Designing an antibody Fv against a Periweissella lipoprotein

The target is a YgdI/YgdR family lipoprotein from Periweissella.

Target sequence: MLKKLLLIPLAATSGLLLAGCGSSTLDGSYKGHLNLIGTRSTETLEFNGHHVTALQNGAKTGETGTYVLNGKQVKLNIDNAHMTFNVTNHGNDLVVTDADGIKALAHGTPYLKIAGQ

Starting Fv, with heavy (H:) and light (L:) chains each numbered sequentially: VH: EVQLQESGPSLVKPSQTLSLTCSVTGDSVTSNYWSWIRKFPGNKLEYMGYIYYDGYTKYHPSLKSRISITRDTSKNQYYLQLNSVTTEDTATYYCARVDGDYWGQGTSVTVSS VL: DIVLTQSPATLSVTPGDSVSLSCRASQSVSNYLHWYQQKSHESPRLLIKYASQSVSGIPSRFSGSGSGTDFTLSINSVETEDFGMYFCQQLKGRPITFGGGTKLEIK

Co-folded model of the target and the binder:
């Protein structure tokens, strides 16, 4: 941790490693394919700073929400509906561990980081 | 054809544990989410919780301290356990597949001294 | 909890009438809303899923509409077998909740 504070070559932080200075954040977009009782959809989570936006099939589905990244756990809140993820695959995957409502059926579903621009 | 059937006592004393069984035929308790729902006198429905095949459970927050939903895959059954019951737990109890397409017939449970 | 308010509490109609039942959510549930029918001494029966999707085996006179906070179940030309209780259920928030119900009864 101390060594990372001395050697942050691109002031842009890696999602899991910036510490001692403030809260960790995610950046970019992650896409999941959901099957909720036979209803299939694609959901994209766009992370920007401390905010997250959900898009379903390309369209925003609610208010821009918030999230907390704590170690390898992400907990997001959009429209008072919470989802929790484990961060795996070197930050490229968010795997659903818990959710409110019917999205709890997405337990174990990976949201994969969209390859960057 | 999927069928669910509740079984258990119709009368439980206050402070005791209510234990109910749901027997599932036509589907496997390992292939879906399985729930318990109750209907109070006065037609109020409450979603109590559910269980998935890997033991993942979700409970109504007001019940979390005293509810347990478990399963036995060899018997193709799942169970409700509700501890420390009061007269306010008097209801008809249903087992159901989470998607709401299959329900048991319901079992009436009275909590009384 | 997300509160679902159903109105009216009781709806008295003559067979052949067309009716609409209302369900209003205290906050957005998107399209995560199901409708159930329950007749006396029977289990609930799923009528409509995800606000407007049909369910196999349900007569086409039942249809659903709405999204967000305001939802409607429509019954075109009520039949005598349709009398009973109707409940909405939201599956967006925690916990999953039901509305208080609408009783559909013969006038």
């Amino acid at each position: 941790m101390l060594k990372k504070l001395l050697l942050i070559p691109l002031a842009a932080t890696s999602g899991l490693l910036l510490a001692g200075c403030g809260s960790s954040t995610l950046d970019g977009s992650y896409k999941g394919h959901l099957n909720l009782i036979g209803t299939r959809s694609t959901e994209t989570l766009e992370f920007n700073g401390h905010h997250v936006t959900a898009l379903q099939n390309g369209a925003k589905t609610g208010e821009t929400g918030t999230y907390v990244l704590n170690g390898k756990q992400v907990k997001l809140n959009i429209d008072n509906a919470h989802m929790t993820f484990n961060v795996t695959n070197h930050g490229n995957d968010l795997v659903v561990t818990d959710a409110d409502g019917i999205k709890a059926l997405a337990h174990g579903t990976p949201y994969l980081k969209i390859a960057g621009q | 054809e999927v069928q669910l059937q509740e079984s258990g006592p119709s009368l439980v004393k206050p402070s005791q544990t209510l234990s109910l069984t749901c027997s599932v035929t036509g589907d496997s308790v390992t292939s879906n989410y399985w729930s318990w729902i109750r209907k109070f006198p006065g037609n109020k429905l409450e979603y109590m919780g559910y269980i998935y095949y890997d033991g993942y459970t979700k409970y109504h927050p007001s019940l979390k301290s005293r509810i347990s939903i478990t399963r036995d895959t060899s018997k193709n059954q799942y169970y409700l356990q509700l501890n420390s019951v009061t007269t306010e737990d008097t209801a008809t109890y249903y087992c159901a597949r989470v998607d709401g397409d299959y329900w048991g017939q319901g079992t009436s449970v009275t909590v009384s001294s | 909890d997300i509160v679902l308010t159903q109105s009216p509490a009781t709806l008295s109609v003559t067979p052949g009438d067309s009716v609409s039942l209302s369900c209003r959510a205290s906050q957005s549930v998107s399209n995560y809303l199901h409708w159930y029918q329950q007749k006396s001494h029977e289990s609930p029966r799923l009528l409509i899923k995800y606000a407007s999707q049909s369910v196999s085996g349900i007569p086409s006179r039942f249809s659903g509409s709405g999204s967000g906070t305001d939802f409607t179940l429509s019954i075109n030309s009520v039949e005598t077998e349709d009398f009973g209780m109707y409940f909405c259920q939201q599956l967006k928030g925690r916990p999953i909740t039901f509305g208080g119900g609408t009783k559909l009864e013969i006038k």

All structures and changes in binding described here are computed predictions, not measurements.

Round 1. Does H:K58R, in CDR-H2, make the Fv less effective at binding the target?

Prediction: Yes, less effective. The lysine forms a salt bridge with target D98 and a hydrogen bond to the backbone of A99 (residues without a prefix are the target's). Arginine does the same, and H:Y33 gains a hydrogen bond to the L105 backbone, so the contacts do not explain the decline. The starting design remains the reference, the best design so far, on which the next replacement is made.

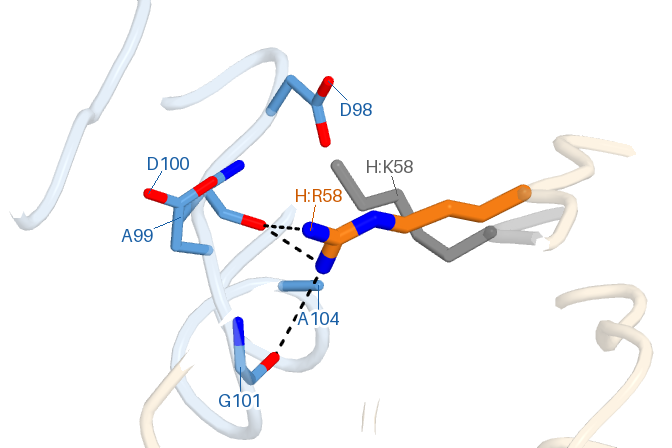
H:K58R beside target D98, A99 and A104, with the old side chain in gray, the new one in orange and target residues in blue. The close-ups each come from a single predicted structure, whose polar contacts are dashed; only those that persist from model to model count as bonds in the text.

Round 2. Would you expect H:Y56S in CDR-H2, together with L:G93D in CDR-L3, to help the Fv engage the target?

Prediction: No, the pair should greatly hinder engagement. In the reference, H:Y56 hydrogen-bonds to D98 and rests against H107, while L:G93 only grazes D100 and G101. The variant cannot be placed reliably on the target. Serine may be too short to stand in for tyrosine, and aspartate may be unwelcome near the acidic D100, but the two effects cannot be separated. Neither replacement is kept.

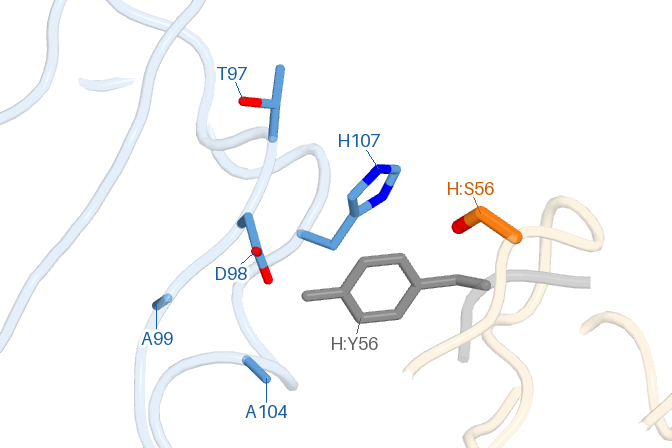
H:Y56S with target D98, A104 and H107.

Round 3. How does L:G93N, on its own, alter the interaction with the target?

Prediction: The interaction is greatly diminished. With asparagine where glycine brushed D100 and G101, no dependable complex emerges. Since asparagine is neutral, charge repulsion cannot account for both variants at this position. More plausibly, the loop needs glycine's small size or backbone freedom. Glycine stays.

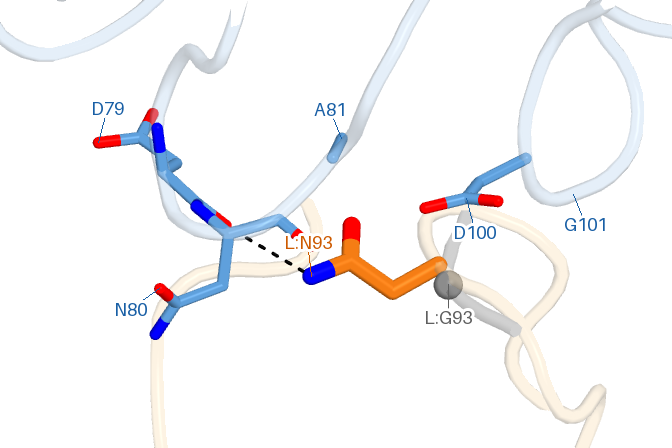
L:G93N with target A81, D100 and G101.

Round 4. Do L:L91V and L:I96W, both in CDR-L3, make the Fv less effective at binding?

Prediction: No, more effective. L:L91 lay against I102 and shared a backbone hydrogen bond with it; valine gives up that bond but touches both I37 and I102. L:I96 rested on G101, whereas tryptophan reaches the helical L105. Elsewhere, H:Y33 gains a hydrogen bond to the L105 backbone, H:K58 meets A104 and L:Y50 meets I102, while L:K92 leaves A81.

Fuller coverage of the target's hydrophobic side chains is a likely reason, though neither replacement can be credited alone. Both enter the reference.

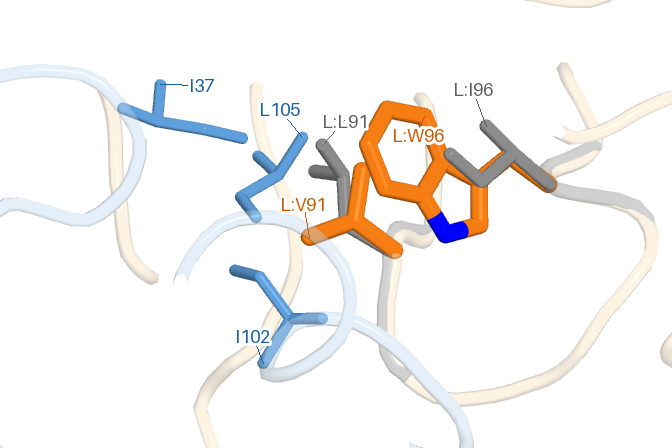
L:L91V and L:I96W with target I37, I102 and L105, the old binder superimposed on the new pose.

Round 5. Would you expect H:V98I, in CDR-H3, to help the Fv engage the target?

Prediction: No, it should hinder engagement. Isoleucine contacts L105 just as valine does, but H:Y56 loses touch with A104, and L:Y50 with I37 and I102. The extra carbon may crowd an already filled space and loosen the fit elsewhere. The reference keeps valine.

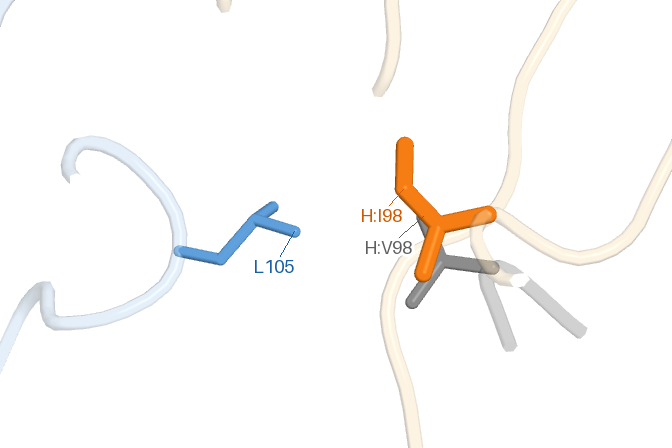
H:V98I beside target L105.

Round 6. How does H:Y33F, in CDR-H1, alter the interaction?

Prediction: The interaction is enhanced. Tyrosine sat against L105 and hydrogen-bonded to the backbone of L105 and H107. Phenylalanine, lacking the hydroxyl, keeps only the packing, and H:D99 picks up a hydrogen bond to the G38 backbone. The ring appears to be what matters here, perhaps because the hydroxyl's bonds did not repay the cost of removing it from water. H:Y33F joins the reference.

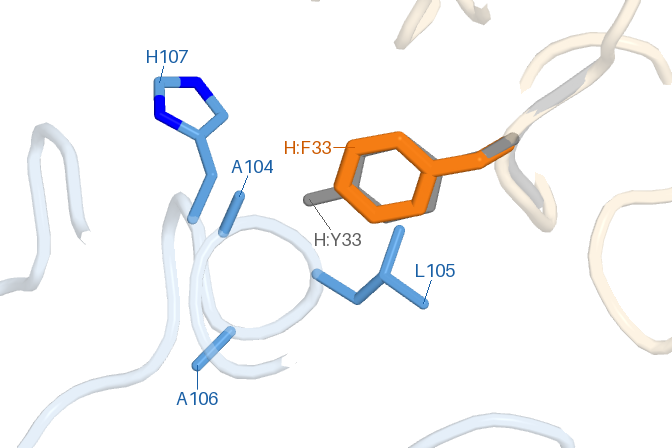
H:Y33F with target A104, L105 and H107.

Round 7. Does H:K58R make this updated reference less effective at binding?

Prediction: Yes, less effective. Both lysine and arginine pair with D98 and lie against A104. Arginine adds a hydrogen bond to the A99 backbone, but the bond between H:D99 and G38 disappears. A local gain may therefore be offset in another loop. Lysine is retained.

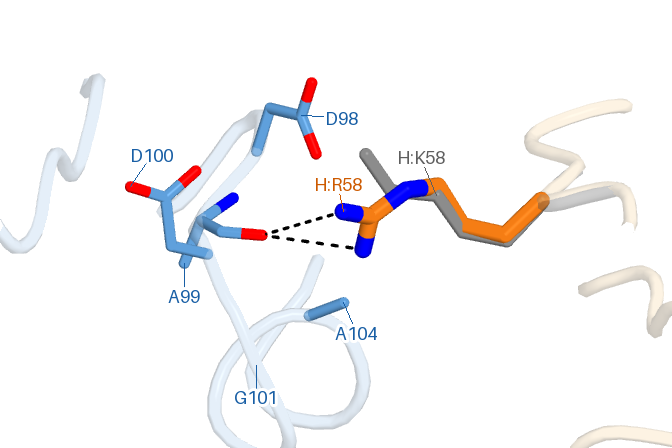
H:K58R with target D98, A99 and A104, the old binder superimposed on the new pose.

Round 8. Would you expect L:Y32L, in CDR-L1, to help the Fv engage the target?

Prediction: No, it should severely hinder engagement. The tyrosine presses against I102, and with leucine there is no trustworthy arrangement from which to read new contacts. Hydrophobic character alone seems insufficient at this position. The reference is unchanged.

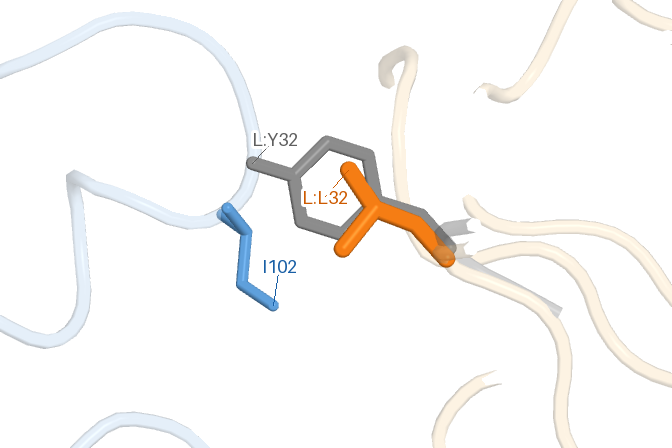
L:Y32L beside target I102, the variant overlaid on the earlier design's pose.

Round 9. How do H:D99V in CDR-H3 and L:V91L in CDR-L3 together alter the interaction?

Prediction: The interaction is greatly diminished. H:D99 touched I37 and hydrogen-bonded to the G38 backbone; valine contacts I37 and I102, but its side chain cannot make that bond. The restored L:L91 regains its backbone bond with I102 and still packs there, but lets go of I37.

The Fv also shifts on the target. H:V98 reaches I37, and L:R94 forms a salt bridge with D98 and a hydrogen bond to the A99 backbone. Meanwhile H:Y50 parts from L105, H:K58 from A104 and L:H34 from I37. The aspartate may help fix the Fv's orientation, although either replacement could be responsible. Both are dropped.

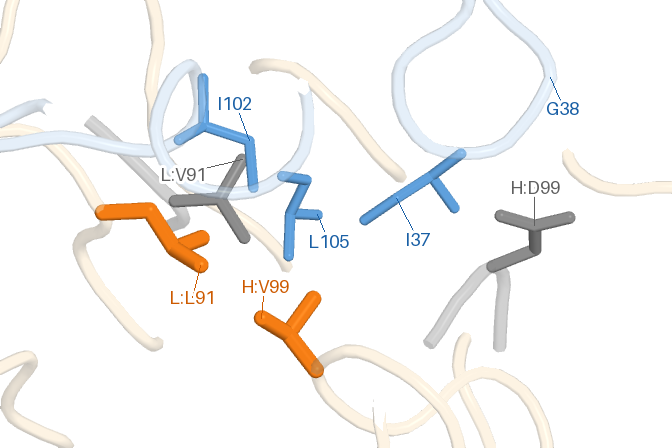
L:V91L and H:D99V with target I37, G38, I102 and L105.

Round 10. Does L:Y32F make the Fv less effective at binding?

Prediction: Yes, far less effective. Phenylalanine preserves the ring that meets I102, yet the variant has no reliable modelled placement. Taken with round 8, this suggests that the hydroxyl matters, though tyrosine's packing contact does not reveal why. The same chemical change helped at H:Y33, so its value depends on the site. L:Y32 stays.

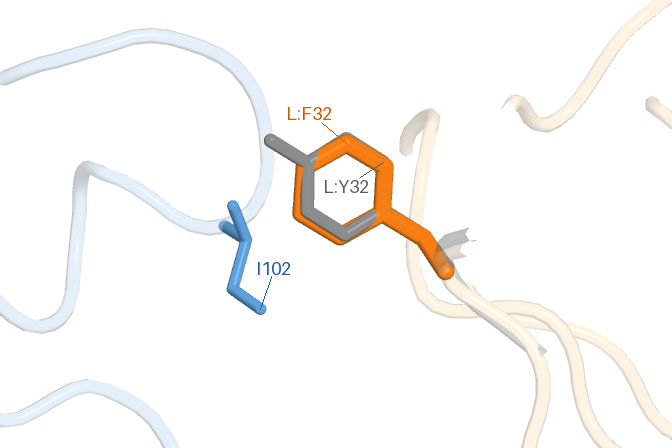
L:Y32F beside target I102, the variant overlaid on the earlier design's pose.

Round 11. Would you expect H:Y56N with L:V91F to help the Fv engage the target?

Prediction: No, they should strongly hinder engagement. H:Y56 hydrogen-bonds to D98 and lies across D98, A104 and H107, while L:V91 fits against I37 and I102. How the variant would sit is uncertain. Asparagine probably cannot cover the same surface as tyrosine, and phenylalanine may overfill the valine's space, but neither is tested alone. The reference stands.

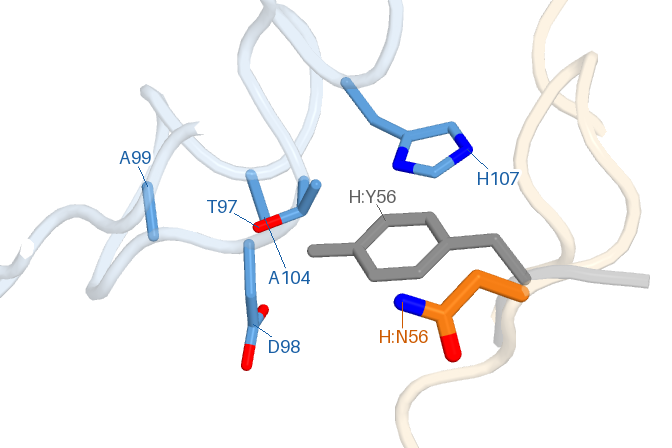
H:Y56N with target D98, A104 and H107, the variant overlaid on the earlier design's pose.

Round 12. How does H:T57K, in CDR-H2, alter the interaction?

Prediction: The interaction is enhanced. Neither threonine nor lysine makes a persistent contact with the target, so direct contacts offer no explanation. The position lies between H:Y56 and H:K58, which both engage D98, and an effect on loop shape or local charge is conceivable. H:T57K is carried into the reference.

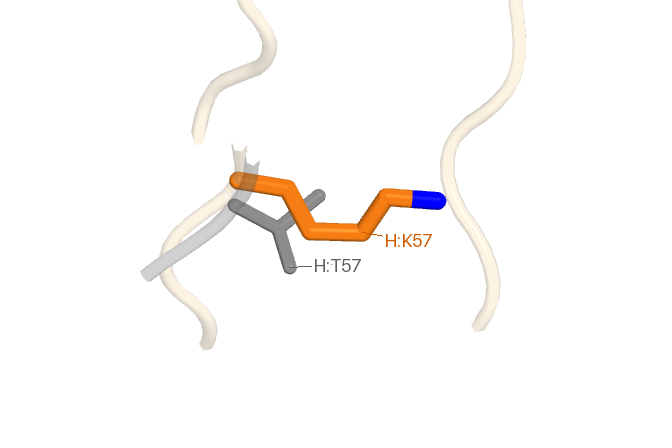
H:T57K, with no target residue near enough to be drawn.

Round 13. Do H:D54G in CDR-H2 and L:Y32D in CDR-L1 make the Fv less effective at binding?

Prediction: Yes, far less effective. The replacements remove the carboxylate that hydrogen-bonds to H107 and the ring that covers I102, and no convincing complex results. Earlier rounds suggest that losing L:Y32 could be enough, so this says little about H:D54 itself. Neither is adopted.

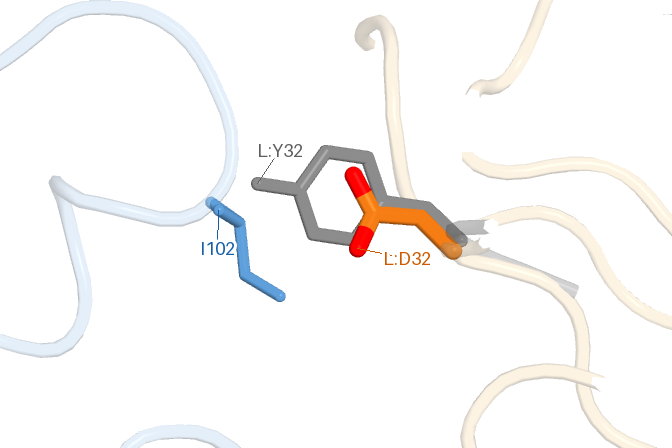
L:Y32D beside target I102, the variant overlaid on the earlier design's pose.

Round 14. Would you expect H:K58R to help engagement now that H:K57 is its neighbor?

Prediction: No, it should hinder engagement. Arginine maintains the salt bridge with D98 but lacks lysine's contact with A104. It has now fared worse in three backgrounds with differing contact changes, which suggests that this site prefers lysine's slimmer tip to a broad guanidinium group. The reference keeps H:K58.

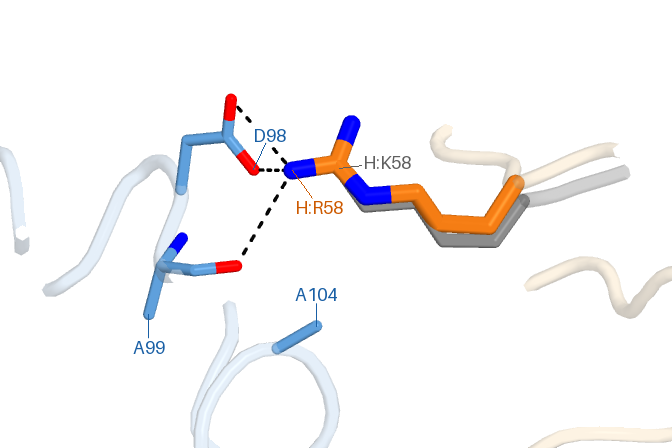
H:K58R with target D98, A99 and A104.

Round 15. How does L:Y50V, in CDR-L2, alter the interaction?

Prediction: The interaction is diminished. Tyrosine hydrogen-bonds to the L36 backbone and spreads over I37, T39 and I102, whereas valine only just reaches T39. L:K49 also loses its hydrogen bonds to the backbone of I37 and G38, and L:V91 loses I37, although H:K58 gains a bond to the A99 backbone. The large ring seems to support its neighbors' contacts as well as its own. Tyrosine stays.

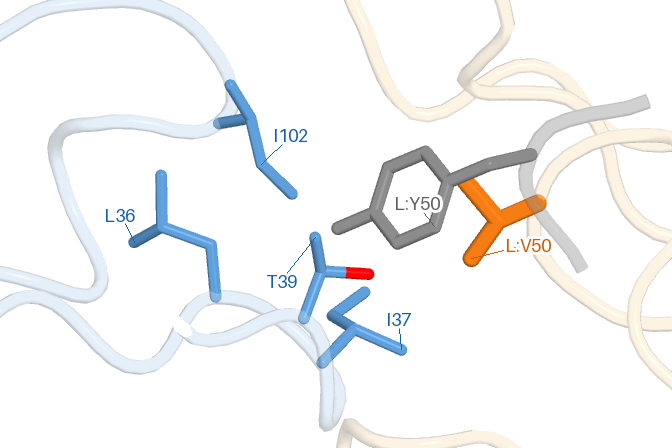
L:Y50V with target L36, I37, T39 and I102.

The best design overall is the reference from round 12. It carries H:Y33F, H:T57K, L:L91V and L:I96W, is predicted to bind far better than the starting Fv, and has a confidently modelled interface.

Final sequence: VH: EVQLQESGPSLVKPSQTLSLTCSVTGDSVTSNFWSWIRKFPGNKLEYMGYIYYDGYKKYHPSLKSRISITRDTSKNQYYLQLNSVTTEDTATYYCARVDGDYWGQGTSVTVSS VL: DIVLTQSPATLSVTPGDSVSLSCRASQSVSNYLHWYQQKSHESPRLLIKYASQSVSGIPSRFSGSGSGTDFTLSINSVETEDFGMYFCQQVKGRPWTFGGGTKLEIK

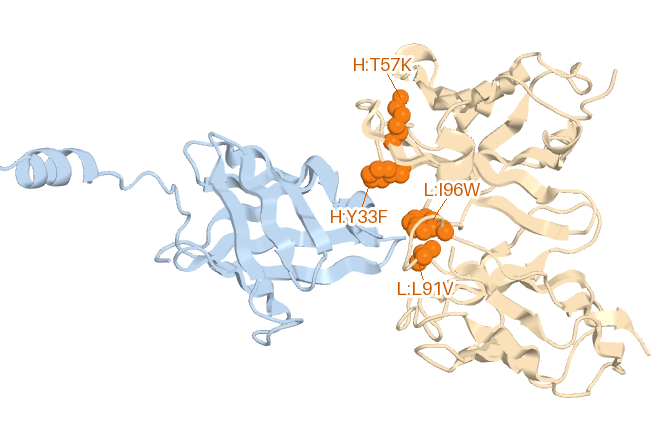
The whole final complex, with the target in pale blue, the binder in pale orange and side chains that differ from the start as orange spheres.

What does this target want from a binder? The predictions favor well-fitted hydrophobic and aromatic cover for I37, I102 and L105. H:F33, H:Y50, H:V98 and L:W96 surround L105. L:Y50 and L:V91 span I37 and I102, with L:H34 on the former and L:Y32 on the latter. The benefit of L:V91 and L:W96 is shown only as a pair.

The favored design also supplies polar partners. Target D98 takes a salt bridge from H:K58 and a hydrogen bond from H:Y56, while H107 bonds with H:D54 and rests against H:Y52 and H:Y56. The stretch from L36 to T39 hydrogen-bonds with H:D99, L:K49, L:Y50 and L:Q53. Lysine is preferred to threonine at H:57, despite making no lasting contact.

The predictions argue against replacing L:Y32 or L:G93, shrinking L:Y50, enlarging H:V98 or putting arginine at H:58. Keeping H:D54, H:Y56 and H:D99 is prudent, though they were changed only alongside other residues. Even conservative replacements deserve caution here, since several lower predicted binding while preserving the residue's own contacts.